Design review of an antibody Fv against a Klebsiella cupin domain-containing protein

The site on this Klebsiella cupin domain-containing protein posed a problem of mixed charge. Its strands and loops carried several glutamates and an aspartate, interspersed with arginines and a lysine, while leucines and prolines supplied much of the nonpolar surface. A binder had to compensate charged groups for the water it displaced while fitting among neighbours of both signs.

Target sequence: GARPTGGAPQVAGAMIYGEPQDAFTCGLFSSTEGSFTMTYPFTEHATVLEGEVELTVAGGEPQRFAPGDSWFVKQGTEVEWKILTPRFVKHYLANVETR

Starting Fv: VH: QVQLVQSGAEVKKPGASVKVSCKAFGYTLTNYRMHWVRQAPGQGLEWVGWINMLYGYTNYAQKFQGRVTMTRDTSISTAYMELSRLRSDDTAVYYCARENRGDGYALDSWGQGTMVTVSS VL: DIQMTQSPSSVSASVGDRVTIACQASQYIYSFLNWYQQRPGKAPQLLIYKASTLQSGVPSRFSGSGSGTDFTLTINSLQPEDFATYYCQQSRDYRVTFGGGTKLEIK

The two are predicted to dock like this:
Amino acid sequence: GARPTGGAPQVAGAMIYGEPQDAFTCGLFSSTEGSFTMTYPFTEHATVLEGEVELTVAGGEPQRFAPGDSWFVKQGTEVEWKILTPRFVKHYLANVETR
Amino acid sequence: QVQLVQSGAEVKKPGASVKVSCKAFGYTLTNYRMHWVRQAPGQGLEWVGWINMLYGYTNYAQKFQGRVTMTRDTSISTAYMELSRLRSDDTAVYYCARENRGDGYALDSWGQGTMVTVSS
Amino acid sequence: DIQMTQSPSSVSASVGDRVTIACQASQYIYSFLNWYQQRPGKAPQLLIYKASTLQSGVPSRFSGSGSGTDFTLTINSLQPEDFATYYCQQSRDYRVTFGGGTKLEIK
């Protein structure tokens, strides 16, 4: 679902729990510097482990997140990501709501 | 309450280097950015750069690129700024200032300043 | 980089006056504009952050307004202790920049 909007970010993931297509998953995500936009296909809680990122929810102001900072984003939210460092890593827990 | 305490005044010759320290008290080690800002006598505030205290990433103003190095020692909560190849127009008070992680990213705590005098 | 233009460079006013100081950004910065007060011989102190929010302990006679590119610091009922230099600073970009400062002198 992510669409690049700047640079050529290289992304990777590692599952801690579940498979990528499961409704409930937990894992690590990494990216190099760049930007992209996505409409969230799941509700996510995430904590930054390394690097810094700026997230902008559609219609809102940019927010910066650094190691130890967390966010919560509901399924369906459009978010612009801007990775501000050569490397970025987050831990996430994600759930697809079926309601 | 956050408190930033800087090293004492320095007198240097042109061409030398200076290293200023800034020790932080009253907060846990976290991913704060520590900024360095200088002020020449009678002049305004000039941003030098910042360092991320947790991971050591830096960003320097273009004017100082190649002459400034910012480091930190997380075990003693201390940031350092080293400026090399000093010249007389580097004479200034050098401040460290902590970036607020919350709304606005303001410099909410400032050290007392370190006077660096460069004279022949 | 985002340039900050501050005006006036100095102002002379009497106790009790209302003083305004303007700050203009060269690019859109939302409300990421901070104001600092620096008394002679002292380090700067945060006065207002995010354009309009007073830092803890700052008297209510200080206020900030604006968004986008044009911002204003207002001091109502000027007091003798307000003699200082005031700086705006943008924090929209991680490469921050300061305005040139406004020196406020009490008549």

Residues were numbered sequentially along each chain. Every structure and every effect on binding came from a computational model's assessment of the interface, and none was measured. Each trial was built on and compared with the best design so far, initially the starting Fv.

Trial 1, light-chain D93F, lowered predicted affinity. The aspartate in CDR-L3 had only grazed target R64, yet with phenylalanine there the model could not place the antibody reliably. So marginal a contact did not explain the loss, although a bulky nonpolar ring may have been a poor fit for these polar surroundings. The starting design was retained.

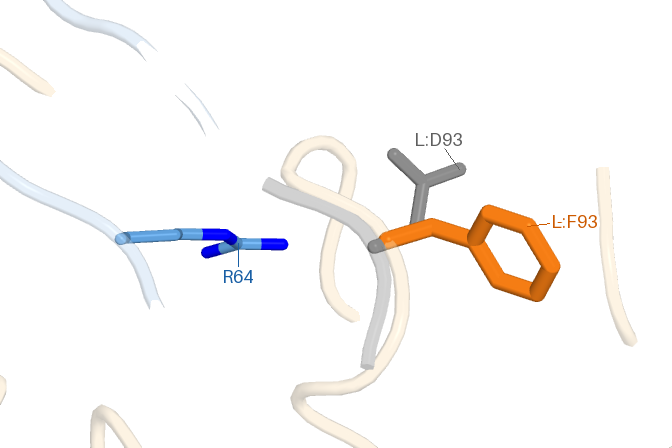
Light-chain D93F near target R64, overlaid on the earlier pose, with the old side chain gray, the new one orange and the target blue. These views use one predicted model apiece and draw its polar contacts as dashes; a bond that most other predictions lack is treated as absent in the text.

Trial 2 combined heavy-chain Y55F with light-chain Y94N, and predicted affinity was much higher. In CDR-H2, removing the tyrosine hydroxyl cost a hydrogen bond to the backbone of target L49, along with packing on that residue, but the ring still lay against target E50 and P67. In CDR-L3, asparagine kept the contact with target L84 and added a hydrogen bond to its backbone. Elsewhere, light-chain R92 lost a backbone hydrogen bond to target R64. A short amide reaching the target's main chain was a plausible benefit, but this trial could not separate the mutations. Both were carried forward.

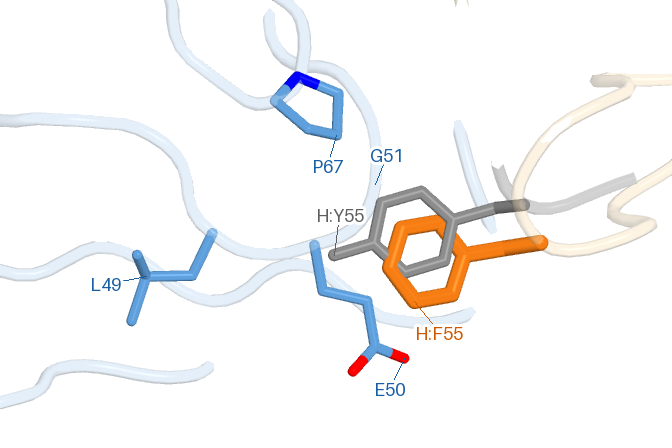
Heavy-chain Y55F with target L49, E50, G51 and P67.

In trial 3, light-chain K50H and R92F together gave lower predicted affinity. Histidine in CDR-L2 reduced a salt bridge with target E61 to a hydrogen bond. Phenylalanine in CDR-L3 still rested on target P62 but gave up the salt bridge with E54. Losing these ion pairs apparently outweighed any relief from removing a positive charge near target K82, and neither mutation was kept.

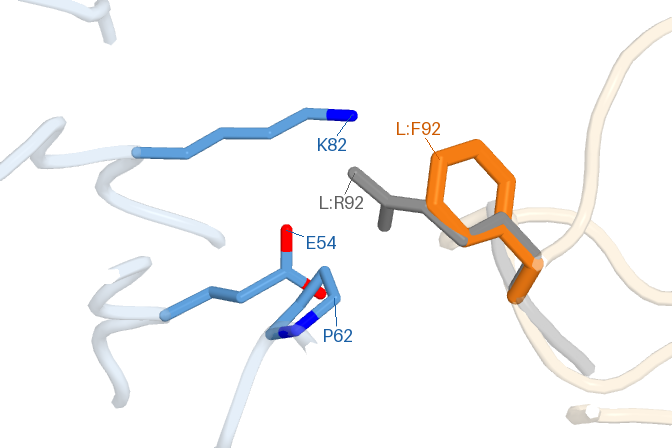
Light-chain R92F with target E54, P62 and K82.

Trial 4, heavy-chain N52S, raised predicted affinity. The CDR-H2 asparagine had hydrogen-bonded to target E52, which serine scarcely reached. New contacts appeared elsewhere, however: heavy-chain N31 hydrogen-bonded to the backbone of target P67, heavy-chain Y57 met target E50, and the backbone of light-chain D93 bonded to target R64. The smaller side chain may have let its neighbours settle closer. This became the best design so far.

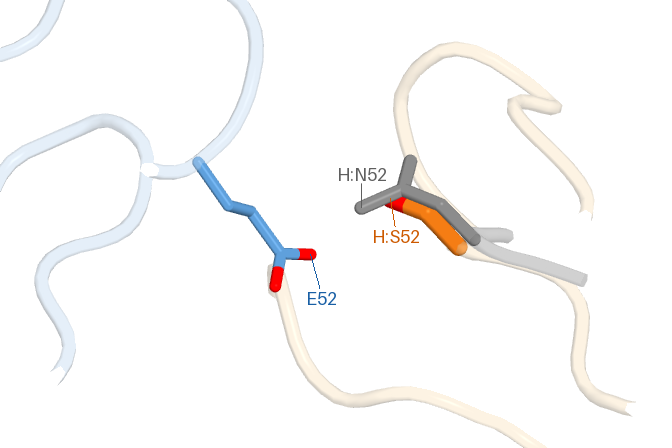
Heavy-chain N52S beside target E52.

Trial 5 paired heavy-chain R33E with light-chain K50H, and predicted affinity was much lower. The CDR-H1 arginine had formed a salt bridge with target E52, despite lying near target R64, and the lysine had paired with target E61. The variant had no dependable binding geometry and was dropped. Glutamate facing glutamate was a likely source of repulsion, though the lysine's replacement could also have contributed.

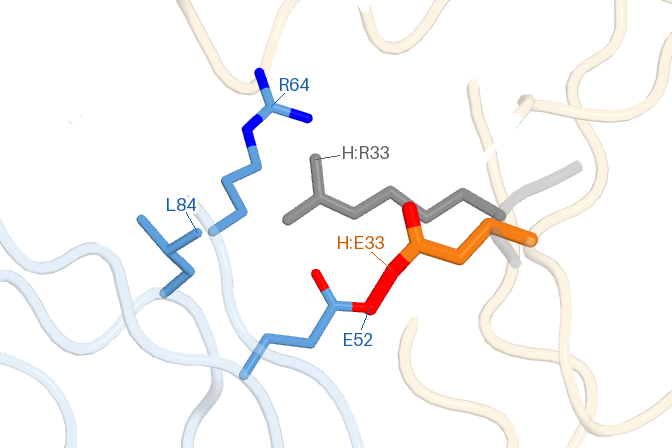
Heavy-chain R33E with target E52, R64 and L84.

Heavy-chain R33K and W50I, in trial 6, lowered predicted affinity sharply. Lysine preserved the salt bridge with target E52, while isoleucine in CDR-H2 lost the tryptophan's glancing contact with target L84 and T85. Also gone were the heavy-chain N31 hydrogen bond to target P67, heavy-chain Y57 packing on target E50, and a salt bridge from heavy-chain E99 to target R64. Conserving charge was not enough, which suggested that the shape of one or both original residues supported the surrounding interface. Both originals stayed.

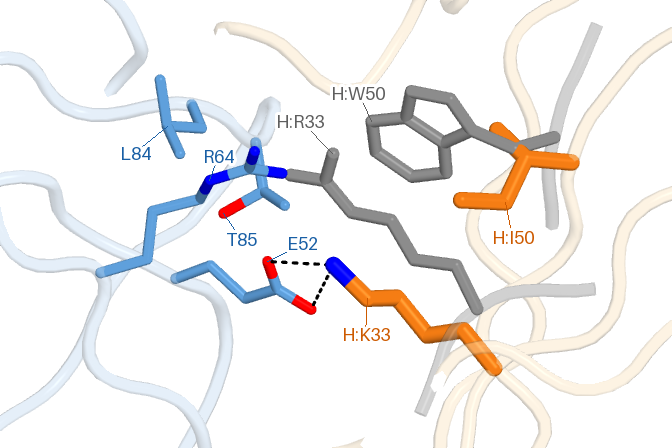
Heavy-chain R33K and W50I with target E52, R64, L84 and T85.

Trial 7 introduced heavy-chain M53P, and predicted affinity was higher. Neither residue made a persistent contact with the target. The adjacent heavy-chain S52 gained a hydrogen bond to target E52, while heavy-chain N31 lost its hydrogen bond to target P67 and heavy-chain F55 its packing there. Because proline restricts the backbone, it may have held CDR-H2 in a more suitable conformation. The mutation joined the best design so far.

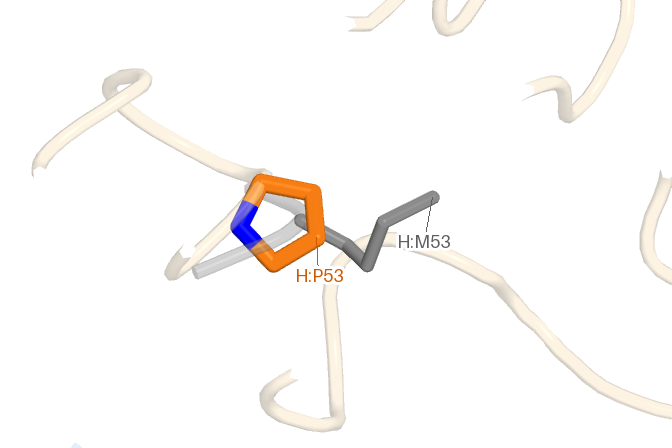
Heavy-chain M53P, with no target residue close enough to be drawn.

With heavy-chain Y57H in trial 8, predicted affinity fell. The CDR-H2 tyrosine had hydrogen-bonded to target E50 and spread across E50, G51, T85, P86 and R87. Histidine retained the hydrogen bond but packed only against target T85 and P86. The larger ring's coverage therefore seemed to matter beyond its polar contact, and tyrosine was kept.

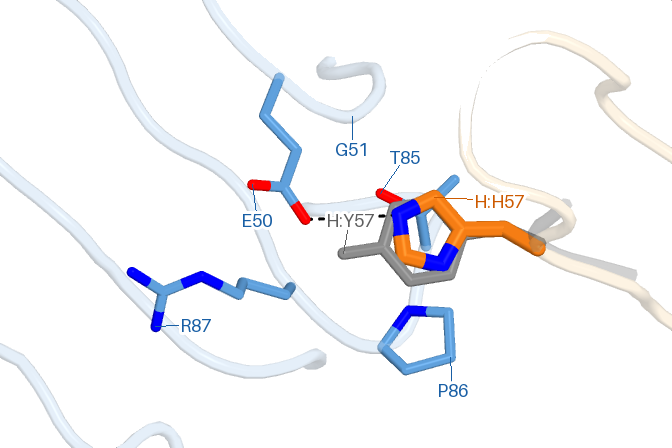
Heavy-chain Y57H with target E50, G51, T85, P86 and R87.

Trial 9, heavy-chain S52K, gave much lower predicted affinity. Serine had hydrogen-bonded to target E52, whereas the lysine variant yielded no trustworthy complex. A positive charge beside a glutamate might have looked attractive, but there was probably too little room for so long a side chain, in keeping with the earlier gain from shortening asparagine. Serine remained.

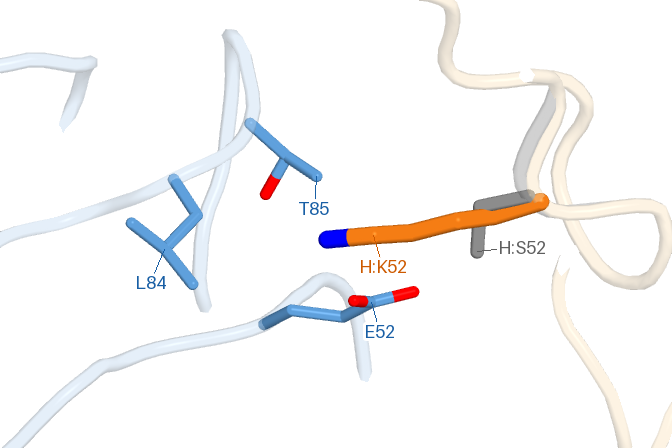
Heavy-chain S52K overlaid on the earlier pose, with target E52, L84 and T85.

Trial 10 combined heavy-chain Y105M with light-chain Y30R, and predicted affinity dropped steeply. The CDR-H3 tyrosine had lain against target R64 and hydrogen-bonded to its backbone, while the CDR-L1 tyrosine had covered target E61 and P62. The variant's placement was too uncertain to assign new contacts. Exchanging flat rings for flexible chains probably sacrificed packing, but the cost could not be divided between the mutations, and both were discarded.

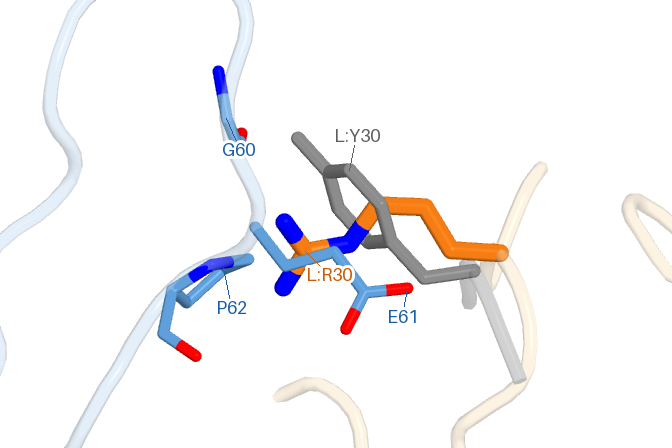
Light-chain Y30R overlaid on the earlier pose, with target G60, E61 and P62.

In trial 11, heavy-chain W50N lowered predicted affinity. The tryptophan by now rested against target T85, and asparagine made no lasting contact in its place. Heavy-chain Y57 also lost its packing on target R87, light-chain D93 its salt bridge with target K82, and light-chain N94 its hydrogen bond to target L84. The bulky indole seemed to brace residues on both chains, and it was retained.

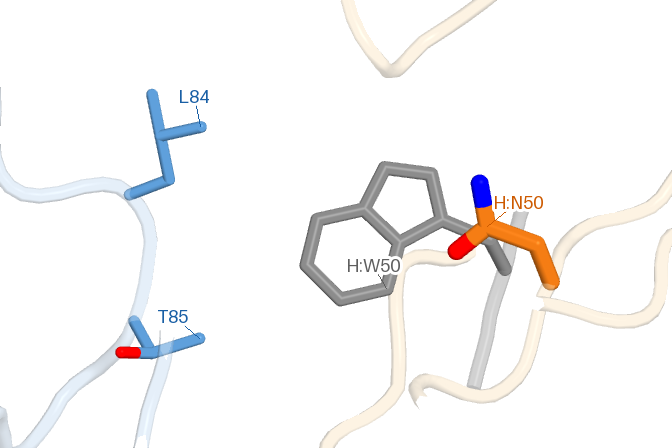
Heavy-chain W50N with target L84 and T85.

Heavy-chain Y105P and light-chain S91T came together in trial 12, for a much lower predicted affinity. Both original residues had engaged target R64, the CDR-L3 serine through a backbone hydrogen bond. The model found no convincing arrangement for the variant. Proline lacked the tyrosine's reach and hydroxyl, and threonine's extra methyl could have crowded its loop, so either might have contributed. Neither was carried forward.

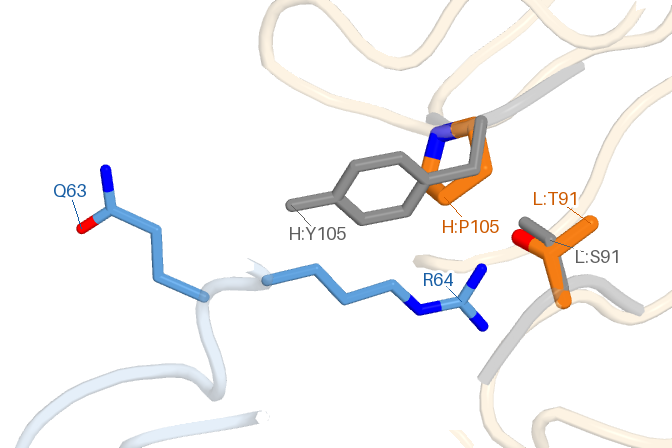
Heavy-chain Y105P and light-chain S91T overlaid on the earlier pose, with target Q63 and R64.

Trial 13, heavy-chain F55Y, left predicted affinity essentially unchanged. The ring stayed against target E50, the hydroxyl regained its bond to the backbone of target L49, and light-chain F32 picked up contact with target E61. The hydrogen bond may only have repaid the cost of taking the hydroxyl out of water. This neutral reversal pointed to light-chain Y94N as the likelier source of the gain in trial 2, although CDR-H2 had since changed. Phenylalanine stayed.

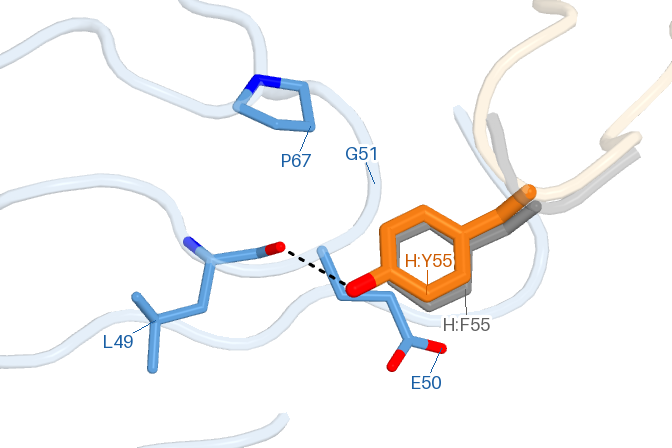
Heavy-chain F55Y with target L49, E50, G51 and P67.

Trial 14 made heavy-chain F55N and Y105D, and predicted affinity was far lower. The mutations removed the rings that had met target E50 and R64, respectively, along with the hydrogen bond to the R64 backbone. With no reliable complex to inspect and both positions changed, the result said little about asparagine itself. The pair was set aside.

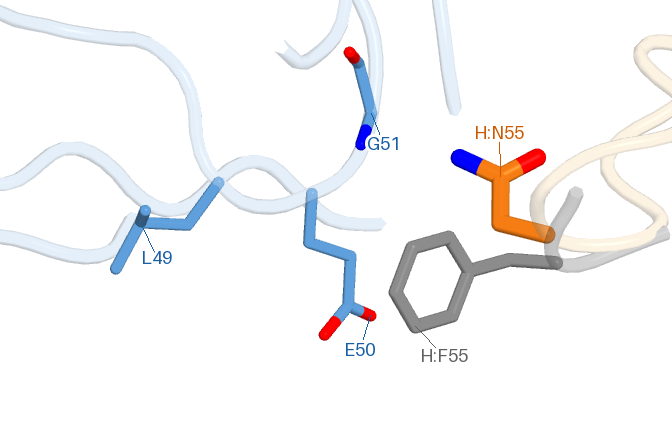
Heavy-chain F55N overlaid on the earlier pose, with target L49, E50 and G51.

Light-chain R92W, in trial 15, greatly lowered predicted affinity. Arginine had formed a salt bridge with target E54 and lain against P62, whereas tryptophan merely brushed target E54, P62 and R64. Together with the phenylalanine variant in trial 3, this suggested that aromatic bulk was a poor substitute for a flexible, positively charged side chain here. Arginine was kept.

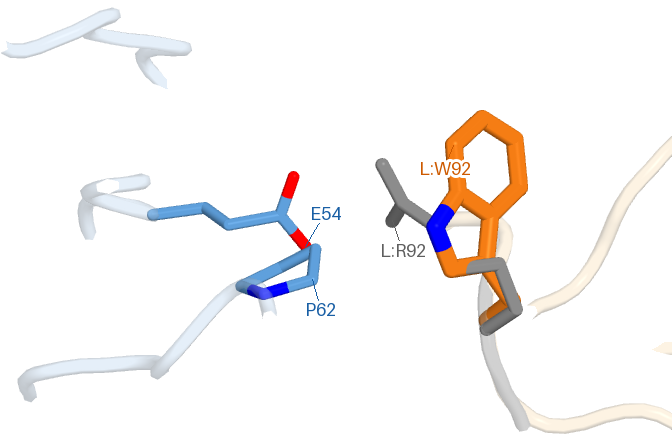
Light-chain R92W with target E54 and P62.

Trial 16 tested heavy-chain Y105D alone, and predicted affinity was much lower. Without the tyrosine's packing and hydrogen bond at target R64, the antibody could not be positioned with confidence. Aspartate offered a charge complementary to that arginine, but presumably had neither the surface to cover it nor the length to reach its backbone. This mutation alone could have accounted for the loss in trial 14, and it was dropped.

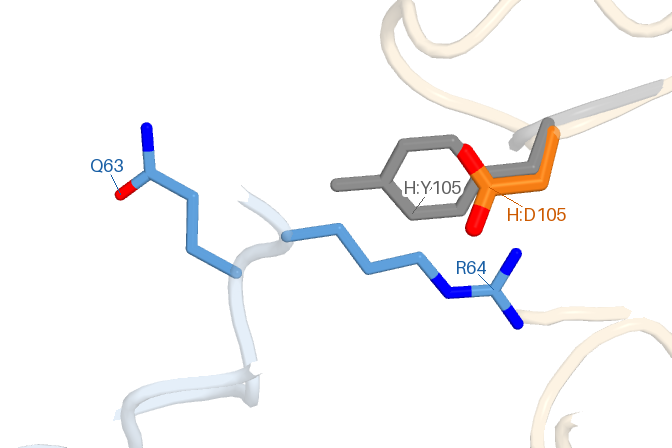
Heavy-chain Y105D overlaid on the earlier pose, with target Q63 and R64.

In trial 17, heavy-chain S52D with light-chain N94I gave lower predicted affinity. Aspartate replaced a hydrogen bond to target E52 with a close approach of negative charges. Isoleucine packed against target R64 and L84 but lost the bond to the L84 backbone. Light-chain D93 lost its bonds to target R64 and K82, and heavy-chain Y57 its contact with target G51, although light-chain R92 regained a backbone bond to target R64. Both repulsion and the missing amide were plausible causes, and neither mutation was adopted.

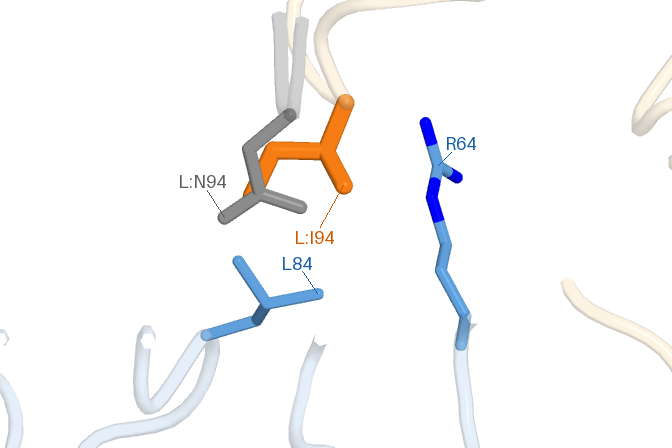
Light-chain N94I with target R64 and L84.

Trial 18, heavy-chain F55H, made no appreciable difference to predicted affinity. Histidine lay against target E50 as phenylalanine had, suggesting that a ring of either polarity could supply this modest contact. The best design so far stayed as it was.

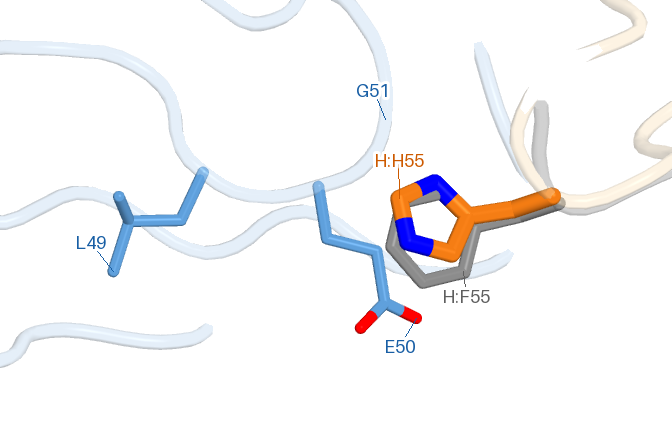
Heavy-chain F55H with target L49, E50 and G51.

The best design overall was the one from trial 7, carrying heavy-chain N52S, M53P and Y55F and light-chain Y94N. Its predicted affinity was much higher than that of the starting Fv, and its interface was modelled with confidence.

Final Fv: VH: QVQLVQSGAEVKKPGASVKVSCKAFGYTLTNYRMHWVRQAPGQGLEWVGWISPLFGYTNYAQKFQGRVTMTRDTSISTAYMELSRLRSDDTAVYYCARENRGDGYALDSWGQGTMVTVSS VL: DIQMTQSPSSVSASVGDRVTIACQASQYIYSFLNWYQQRPGKAPQLLIYKASTLQSGVPSRFSGSGSGTDFTLTINSLQPEDFATYYCQQSRDNRVTFGGGTKLEIK

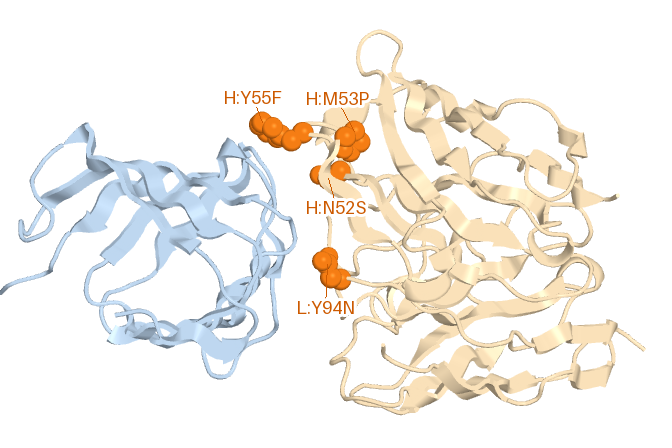
The whole final complex, with the target pale blue, the binder pale orange and the side chains that differ from the start as orange spheres.

The predictions favored a binder that met the target's acidic residues with well-placed positive charges: heavy-chain R33 at target E52, light-chain R92 at target E54 and light-chain K50 at target E61. Of these, only light-chain R92 was tested alone. Heavy-chain R101 and E99 paired with target D69 and R64, respectively, but were never varied. Large aromatic residues were favored at heavy-chain Y105 against target R64, at heavy-chain Y57 across target E50 and T85 to R87, and at heavy-chain W50 beside target T85. Light-chain Y30 and F32 covered target P62, though their individual contributions were not established.

Between these anchors, the predictions preferred a small serine at heavy-chain position 52 followed by proline, aspartate over phenylalanine at light-chain position 93, and probably asparagine at light-chain position 94 to bond with the backbone of target L84. Heavy-chain position 55 accepted phenylalanine, tyrosine or histidine about equally. The changes to avoid, by the same predictions, were shrinking the aromatics at heavy-chain positions 50, 57 and 105, trading the light-chain R92 salt bridge for a ring, putting a long side chain at heavy-chain position 52 and, on the evidence of paired mutations, placing an acid beside target E52. A complementary charge was no guarantee of higher predicted affinity when it came with a side chain of very different size and shape.